How does a protein hold on to a surface made of charged side chains, small residues and exposed backbone? At this site on RutF, an NADH-FMN oxidoreductase from Streptomyces, a helix carrying arginine and histidine lies beside a strand carrying aspartate and glutamate. Our binder, a nanobody, has to fit these shapes while satisfying the polar groups it covers. Every structure and outcome we discuss is a computational prediction, not a laboratory measurement.

The target: MAKAGPSMKQSAIPPDPTRMRQVCGLFTTGVTVVTSNGPTCWAGATVNSFTSVSLTPPRVLFCLRHDSSLLSAVRHSGSFAVSILSRGQGDIARHFAAPGRVDFTRVSCRPGTGGAPLVDGALGFLECAVTDEVSGGDHQIVMGAVTGLGTEDKLAPLAFYRGALTELAAES

The starting nanobody: DVQLVESGGGLVQPGGSLRLSCAASESIDSSAQMAWYRQGPGEQRELVAVIFAGGNTYYADSVKGRFTISRDNAKNMVYLLMSNLRPEDTAVYYCNRNVRGPWGQGTQVTVSS

Co-folded model of the target and the binder:
Amino acid sequence: MAKAGPSMKQSAIPPDPTRMRQVCGLFTTGVTVVTSNGPTCWAGATVNSFTSVSLTPPRVLFCLRHDSSLLSAVRHSGSFAVSILSRGQGDIARHFAAPGRVDFTRVSCRPGTGGAPLVDGALGFLECAVTDEVSGGDHQIVMGAVTGLGTEDKLAPLAFYRGALTELAAES
Amino acid sequence: DVQLVESGGGLVQPGGSLRLSCAASESIDSSAQMAWYRQGPGEQRELVAVIFAGGNTYYADSVKGRFTISRDNAKNMVYLLMSNLRPEDTAVYYCNRNVRGPWGQGTQVTVSS
């Protein structure tokens, strides 16, 4: 007699990638440029997946697409550097986010003691030796041992929120 | 840095096998990755294989499925087992922890009928 309303049984399906990106974008991050030595030239990419993993021993990780030219350079050299970008470096963040190989002649960098270039004007840096790679689906997770680090100046950070570069609010 | 000495190269027929060895002068940091590179005549040195601290590996497409990298930290050794060798595998082979350190003399592998 009574009809059941529509009933939809769905298999678990993966979320739409655009929806996942939108939700993940609510988690505000800093912005880094990760760099390394390739076989013929430096490579680099803008990364917001940087994570401090362990203090003892000192470990960090970040994630790269499988076809990244930076991933090839990291594999070749066994090392990388992380430059934590400051508020005024939005153009640098966009430059290293562009597809393809990065033109380092347009960015002020200095060689780190570990060999990978450090971006001038960044809040701080870490120099790392690769310890592992783990497949994470469409990205590789790269883990590194921190072999050197420092801060450059008292600068405000560049932030990333809802897919856009932004800054932290000023302190009162 | 640790001194690294390559050995085990030689002349081999196509389809043959060789095992290269890399001996360290002192203990290799168990957290360090180790890698094999090769350089053919008139070519740039290229990455062949990597073994990471956790035991994961990476291989260049040209050798994947034919070469196996391994390490024995207790013996301070890194190995490259090469199978189904081809003439294009002819090169001097080097091991290194990273490209910044000095390169050794390497070990010559020649694949010829």
């Amino acid at each position: 007699m009574a009809k059941a309303g529509p009933s939809m049984k769905q298999s678990a399906i993966p979320p739409d990638p655009t929806r996942m990106r939108q939700v993940c974008g609510l988690f505000t991050t800093g912005v880094t440029v990760v760099t390394s030595n390739g076989p013929t030239c430096w490579a680099g990419a803008t990364v917001n997946s940087f994570t401090s993993v362990s203090l003892t021993p000192p470990r960090v990780l970040f994630c790269l697409r499988h076809d990244s030219s930076l991933l090839s350079a990291v594999r070749h050299s066994g090392s990388f550097a992380v430059s934590i970008l400051s508020r005024g470096q939005g153009d640098i963040a966009r430059h290293f986010a562009a597809p393809g190989r990065v033109d380092f002649t347009r960015v002020s960098c200095r060689p780190g003691t570990g060999g990978a270039p450090l971006v001038d004007g960044a809040l701080g840096f870490l120099e790392c030796a690769v310890t592992d790679e783990v497949s994470g689906g469409d990205h590789q997770i790269v883990m590194g041992a921190v072999t050197g680090l420092g801060t450059e100046d008292k600068l405000a950070p560049l932030a990333f929120y809802r897919g856009a570069l932004t800054e932290l609010a000023a302190e009162s | 840095d640790v001194q690294l000495v390559e050995s085990g190269g030689g002349l081999v027929q196509p389809g043959g096998s060789l095992r290269l060895s890399c001996a360290a002068s002192e203990s290799i940091d168990s957290s360090a990755q180790m890698a094999w590179y090769r350089q053919g005549p008139g070519e740039q040195r290229e990455l062949v294989a990597v073994i990471f601290a956790g035991g994961n590996t990476y291989y260049a497409d040209s050798v994947k499925g034919r070469f196996t990298i391994s390490r024995d930290n207790a013996k301070n050794m890194v190995y490259l087992l090469m199978s189904n060798l081809r003439p294009e595998d002819t090169a001097v082979y080097y091991c290194n922890r990273n490209v910044r350190g000095p390169w050794g003399q390497g070990t010559q592998v020649t694949v010829s009928s």

Numbering is sequential along each chain, not by an antibody scheme. At the outset, the binder's CDR2 loop lies along the target strand from Val130 to Glu133. Its framework residues Tyr37 and Leu47, with Tyr58 and Val99, meet the target helix from Arg75 to Ser77, while its Arg100 reaches the target loop at Gly114. We compare each candidate with the parent, meaning the best design so far.

## Candidate 1: positions 52 and 98

Here is the binder carrying p.Phe52Tyr and p.Asn98Gln, which is predicted to underperform the parent by a wide margin. In the parent, Phe52 of CDR2 lies across target Val130 to Glu133, and Asn98 of CDR3 grazes target Ser77. Both side chains grow, and the model no longer places the binder with confidence. We cannot tell which is responsible, and we keep neither.

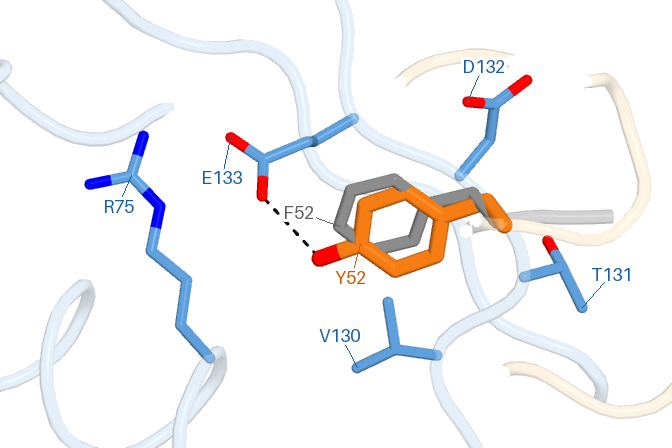
The p.Phe52Tyr site beside target Arg75 and Val130 to Glu133, with the old side chain gray, the new one orange and target residues blue. Dashes in these pictures mark polar contacts in a single prediction; only those that persist from model to model count as bonds in the text.

## Candidate 2: positions 52 and 58

In this model, p.Phe52Asp with p.Tyr58Gly appears to leave the binder far worse at binding. No reliable pose emerges. The pair strips away the ring on the target strand and the CDR2 ring resting on target Arg75. It also brings a negative charge toward target Asp132 and Glu133, which plausibly adds repulsion.

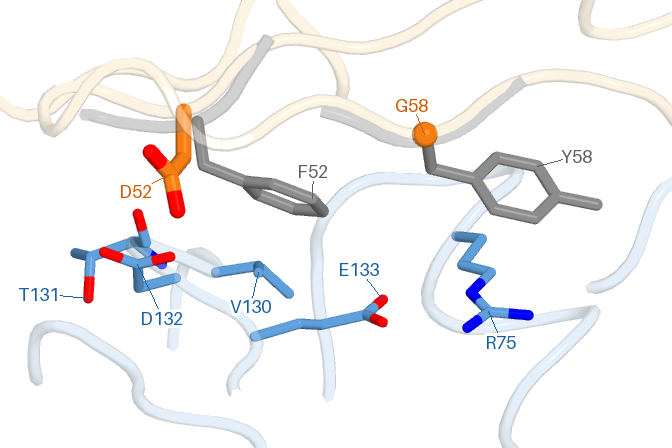
The p.Phe52Asp and p.Tyr58Gly variant laid onto the parent's pose, with target Arg75 and Val130 to Glu133.

## Candidate 3: position 54

Taken alone, p.Gly54Tyr may well bind less tightly than the parent, the model suggests. The backbone of binder Gly54, in CDR2, hydrogen-bonds to target Asp132. Tyrosine packs against that aspartate but loses the bond. A ring seems a poor exchange for a polar partner to the carboxylate, so glycine stays.

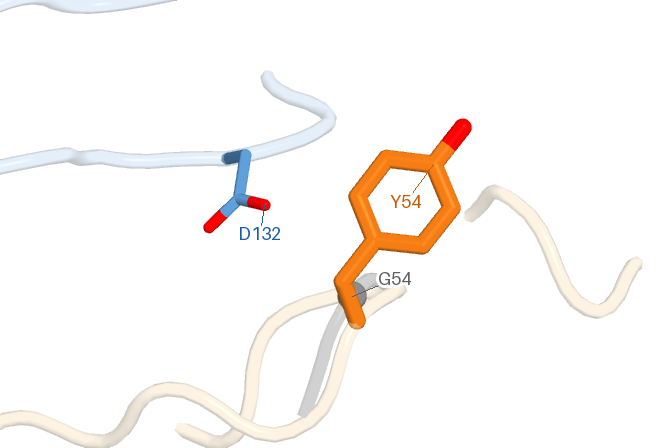
The p.Gly54Tyr substitution beside target Asp132.

## Candidate 4: positions 52 and 58

A quick computational pass on p.Phe52Gln with p.Tyr58Gln suggests that they hurt binding badly. Again the binder has no dependable placement. Glutamine is neutral, so added charge cannot be the explanation here. More likely, flexible amides cannot replace the flat surfaces that the rings offer the target strand and Arg75.

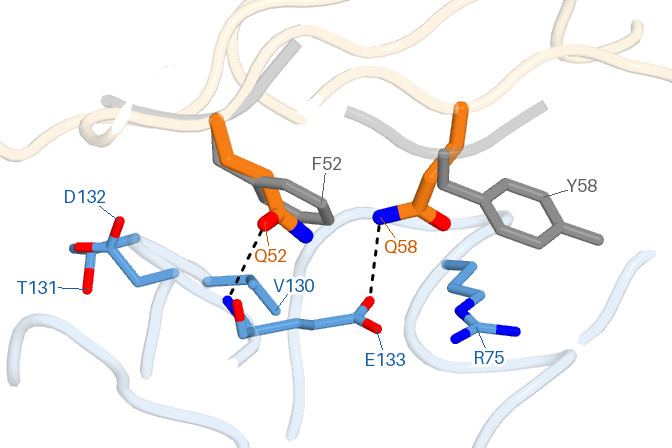
The p.Phe52Gln and p.Tyr58Gln substitutions, with target Arg75 and Val130 to Glu133.

## Candidate 5: positions 53 and 98

In silico, p.Ala53Gly with p.Asn98Gly should raise affinity. Binder residue 53 keeps its backbone hydrogen bond to target Thr131, and Gly98 lightly brushes target His76, Ser77 and Gly78. The gains lie elsewhere: binder Ser31 now hydrogen-bonds to target Arg59, and binder Val99 pairs backbone to backbone with target Ser77, although binder Arg100 stops packing on target Gly114.

Trimming side chains may let the loops settle better, but we cannot divide the credit. Both substitutions enter the new parent.

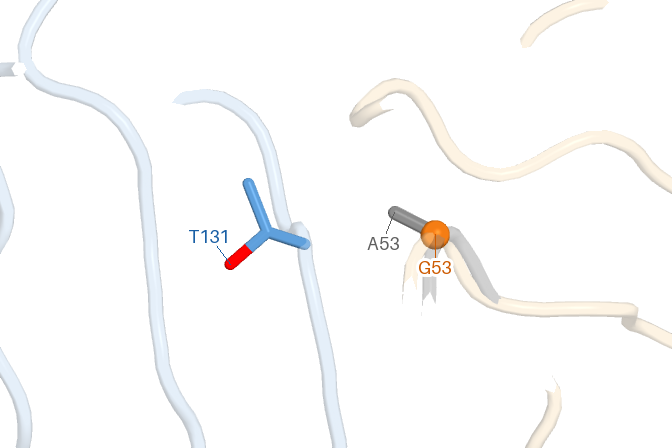
The p.Ala53Gly substitution beside target Thr131.

## Candidate 6: position 33

Next comes the binder carrying p.Gln33His, which is expected to underperform the parent. In CDR1, Gln33 packs on target Gly78 and Val130, whereas histidine touches only Gly78. The stiffer ring apparently cannot span the gap, and renewed packing of binder Arg100 on target Gly114 does not compensate. The parent stands.

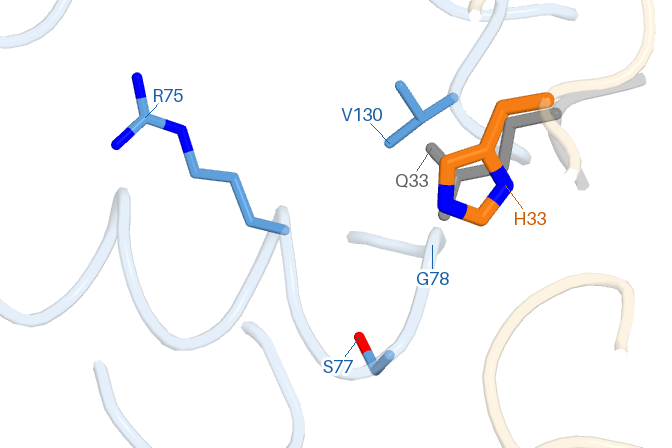
The p.Gln33His substitution among target Arg75, Ser77, Gly78 and Val130.

## Candidate 7: positions 52 and 58

In this model, p.Phe52Leu with p.Tyr58Phe appears to leave binding much weaker. Leucine preserves hydrophobicity against the target strand, and phenylalanine preserves a ring for target Arg75, yet no trustworthy pose results. Perhaps the strand needs a broad, flat partner, though the missing hydroxyl at binder position 58 could also contribute.

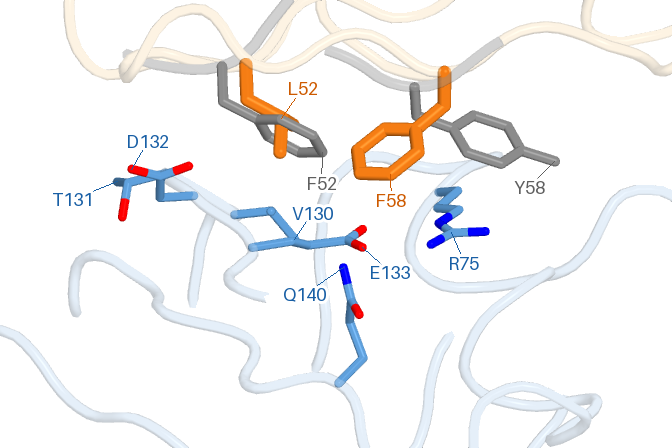
The p.Phe52Leu and p.Tyr58Phe substitutions, with target Arg75, Val130 to Glu133 and Gln140.

## Candidate 8: position 33

On its own, p.Gln33Arg is predicted to bind more tightly than the parent. Arginine retains glutamine's packing on target Gly78 and Val130 and adds a hydrogen bond to the backbone of target Arg75. Notice that its partner is backbone: carbonyls near the end of a helix are often free to accept a bond, and a long donor can reach them.

Binder Arg100 regains its packing on target Gly114, while binder Tyr37 loses its packing on target His76. We carry Arg33 forward.

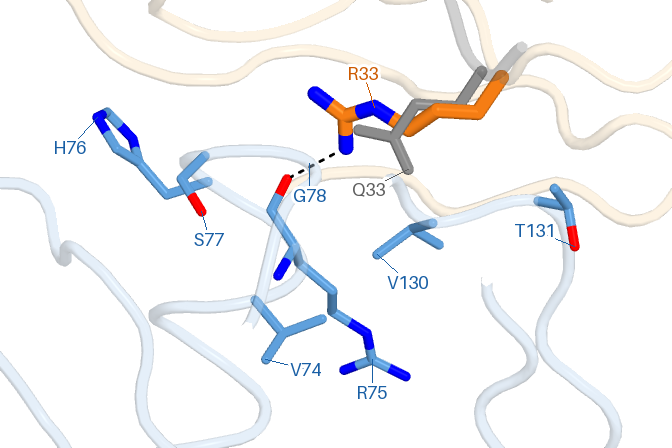
The p.Gln33Arg substitution beside target Val74 to Gly78, Val130 and Thr131.

## Candidate 9: positions 58 and 98

At first pass, p.Tyr58Phe with p.Gly98Asp seems roughly neutral for predicted binding. Binder Phe58 rests on target Arg75 just as tyrosine does, and binder Asp98 packs on target Gly78 where glycine only skims Ser77. Unless the effects cancel, the hydroxyl at 58 matters little, which points to Leu52 as the trouble in candidate 7. The parent is unchanged.

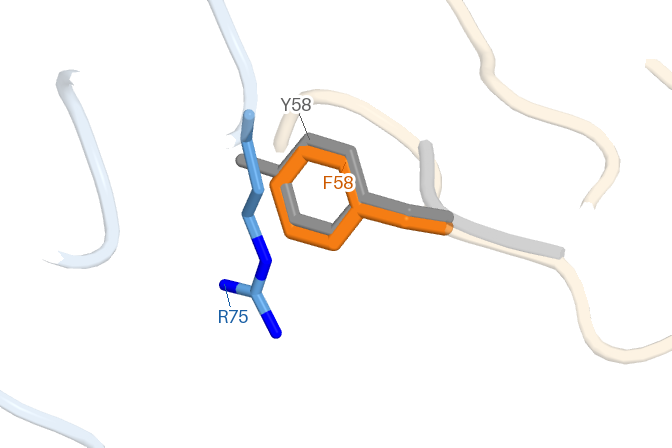
The p.Tyr58Phe substitution beside target Arg75.

## Candidate 10: positions 53 and 99

In silico, p.Gly53Ala with p.Val99Thr should increase affinity. The restored Ala53 keeps the backbone bond to target Thr131. Binder Thr99, like valine, packs on target His76 and Ser77 and bonds to the Ser77 backbone. Binder Tyr37 recovers its packing on target His76.

Threonine offers valine's branched shape with a hydroxyl that may suit these polar neighbours, and alanine may steady CDR2. The contacts do not settle which matters. Both go into the parent.

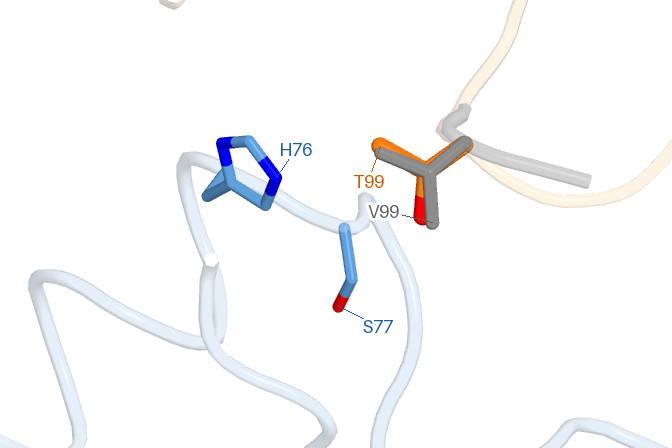
The p.Val99Thr substitution beside target His76 and Ser77.

## Candidate 11: position 98

Now take the binder carrying p.Gly98Pro, which is computed to underperform the parent. Where glycine barely reaches target Ser77, proline packs on target Gly78 and Ala129, but the neighbouring binder Thr99 loses its packing on target His76. Proline's constrained backbone probably bends CDR3 out of its preferred fit. We keep glycine.

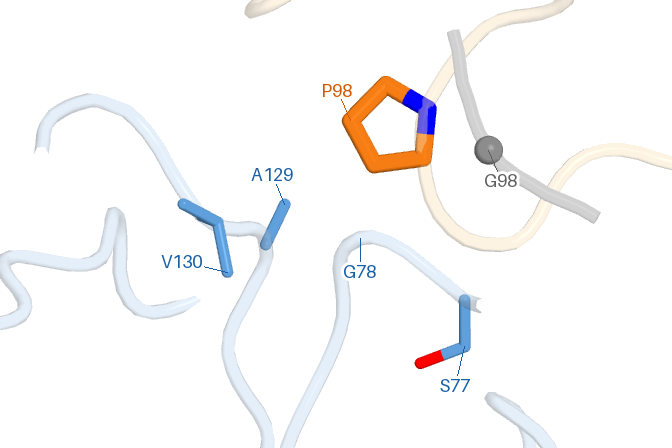
The p.Gly98Pro substitution among target Ser77, Gly78, Ala129 and Val130.

## Candidate 12: positions 52 and 58

In this model, p.Phe52Lys with p.Tyr58Phe appears to leave the binder far poorer at binding. Binder Phe58 still lies on target Arg75. Lysine touches target Asp132 and Glu133 without forming a salt bridge, and abandons Val130 and Thr131.

Although binder Ala53 gains packing on target Thr131, binder Asn56 loses its bond to the target's Glu133 backbone, and binder Tyr37 its packing on target His76. Complementary charge seems no substitute for the ring's coverage.

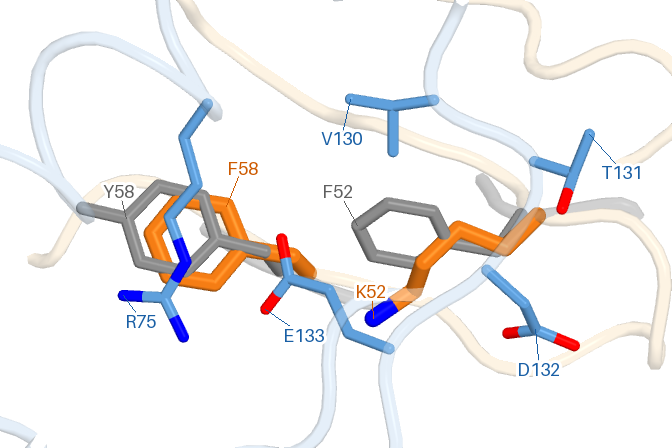
The p.Phe52Lys and p.Tyr58Phe substitutions, with target Arg75 and Val130 to Glu133.

## Candidate 13: positions 52 and 58

Taken together, p.Phe52Lys and p.Tyr58Asp may well bind far less tightly than the parent, according to the model. On paper the charges match, with lysine near the target's acidic strand and aspartate near its Arg75. But both rings are gone, and no convincing pose remains. Exposed charges are already well solvated, so pairing them may repay little of the lost packing.

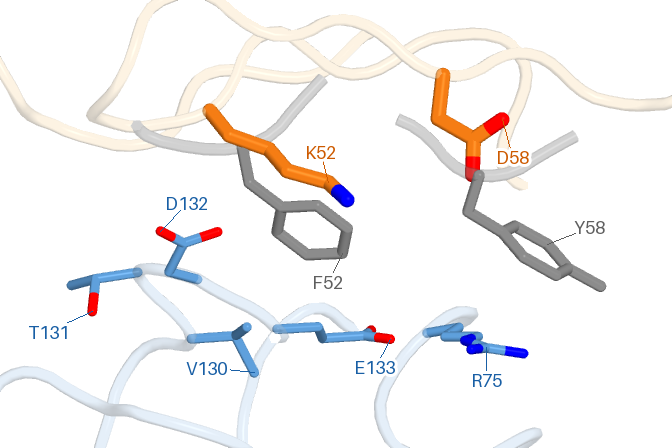
The p.Phe52Lys and p.Tyr58Asp substitutions, with target Arg75 and Val130 to Glu133.

## Candidate 14: positions 31 and 33

A quick prediction for p.Ser31Gln with p.Arg33Gly is that they hurt binding severely. Binder Gln31 trades the hydrogen bond to target Arg59 for packing on target Ala145, and Gly33 makes no lasting contact at all.

The whole pose shifts. Binder Asn56 picks up a bond to target Asp132 as binder Gly54 loses its own, and binder Arg100 lets go of target Thr113 and Gly114. CDR1 therefore seems to help position the other loops.

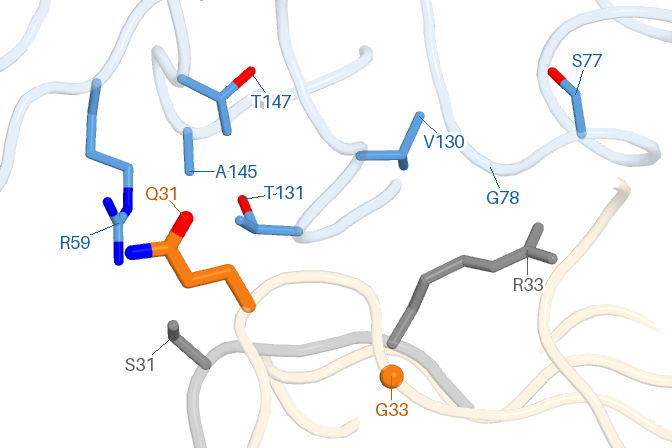
The p.Arg33Gly and p.Ser31Gln substitutions, with target residues including Arg59, Gly78, Val130 and Ala145.

## Candidate 15: positions 33 and 99

In silico, p.Arg33Lys with p.Thr99Ser should lower affinity sharply. Binder Lys33 keeps the bond to the target's Arg75 backbone and the packing on Gly78 and Val130. Binder Ser99 keeps its backbone bond to target Ser77 and still packs on His76, but no longer on Ser77. Losing a flat guanidinium and a methyl may loosen the fit, yet these small contact changes hardly explain so large a drop.

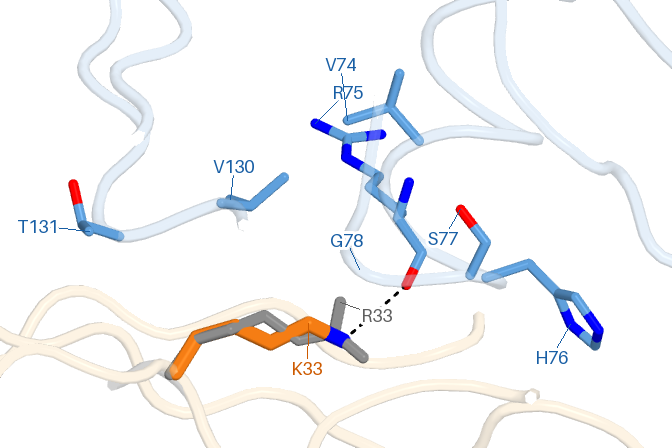
The p.Arg33Lys substitution beside target Val74 to Gly78, Val130 and Thr131.

## Candidate 16: positions 33 and 52

Consider the binder carrying p.Arg33Lys and p.Phe52Tyr, which is predicted to fall far short of the parent. Binder Tyr52 covers the same stretch of strand and adds a hydrogen bond to target Glu133. Binder Lys33 still bonds to the target's Arg75 backbone but no longer packs on Gly78 or Val130.

Binder Tyr37 also loses its packing on target His76, and binder Gly54 its bond to target Asp132. The added bond apparently cannot offset these losses, and either substitution could be responsible.

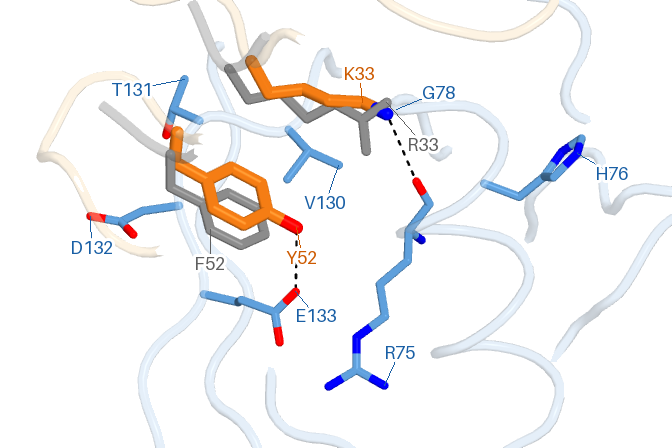
The p.Phe52Tyr and p.Arg33Lys substitutions, with target Arg75, His76, Gly78 and Val130 to Glu133.

## Candidate 17: positions 31 and 99

In this model, p.Ser31Asn with p.Thr99Gln appears to leave binding weaker. Binder Gln99 keeps threonine's contacts and adds a hydrogen bond to target His76. However, binder Asn31 merely brushes target Arg59 and Thr131, giving up serine's bond to Arg59, and binder Arg100 loses its bond to the target's Thr113 backbone. The losses seem to outweigh the gain, and the parent stands.

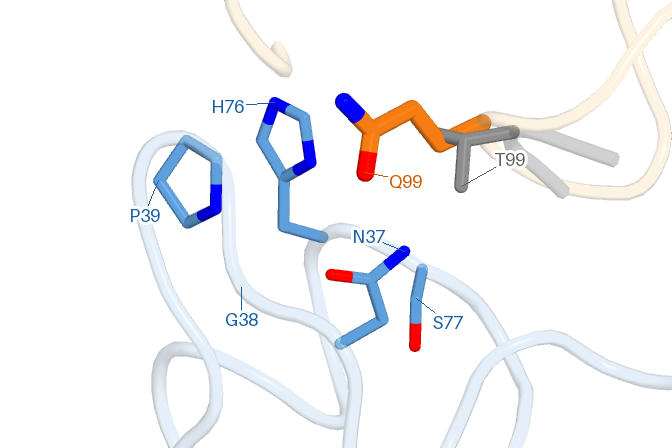
The p.Thr99Gln substitution beside target Asn37 to Pro39, His76 and Ser77.

## What this target wants

The best design overall is candidate 10, which carries p.Gln33Arg, p.Asn98Gly and p.Val99Thr. It is predicted to bind far better than the starting nanobody, with a confidently modelled interface.

Its sequence: DVQLVESGGGLVQPGGSLRLSCAASESIDSSARMAWYRQGPGEQRELVAVIFAGGNTYYADSVKGRFTISRDNAKNMVYLLMSNLRPEDTAVYYCNRGTRGPWGQGTQVTVSS

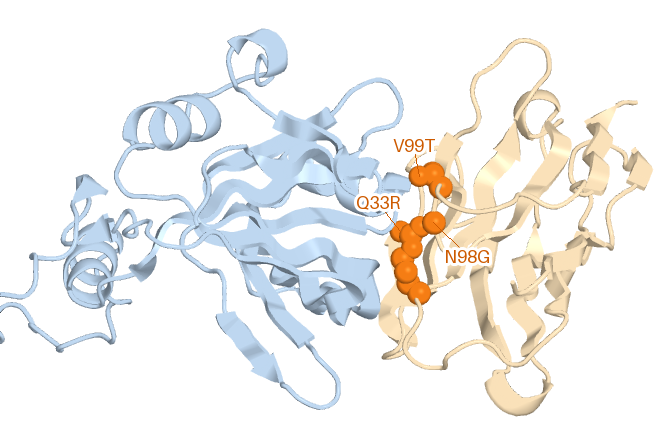
The whole final complex, with the target pale blue, the binder pale orange and side chains that differ from the start as orange spheres.

Along the target strand, the predictions favor phenylalanine at binder position 52. Every candidate replacing it fares far worse, although each carries a second substitution. Beside it, they favor alanine or glycine at 53 and glycine at 54, which, with Asn56, hydrogen-bond to target Thr131, Asp132 and Glu133.

At the target helix, they favor arginine at binder position 33, long enough to pack on Gly78 and Val130 while bonding to the Arg75 backbone. They also favor a ring at 58, tyrosine or apparently phenylalanine, and a compact, branched threonine at 99. Glycine suits 98, where aspartate seems tolerated. Binder Tyr37 and Leu47 support this side, while Ser31 bonds to target Arg59 and Arg100 holds the target loop from Thr113 to Gly115. Of those supporting positions, only 31 is varied here.

The predictions disfavor trading the binder's rings for charges, tyrosine at 54, proline at 98 and histidine at 33. They also count against lysine or glycine at 33 and larger amides at 31, though only in paired changes. Above all, they favor close packing and hydrogen bonds involving backbone, and a new contact seems worth little if it disturbs those.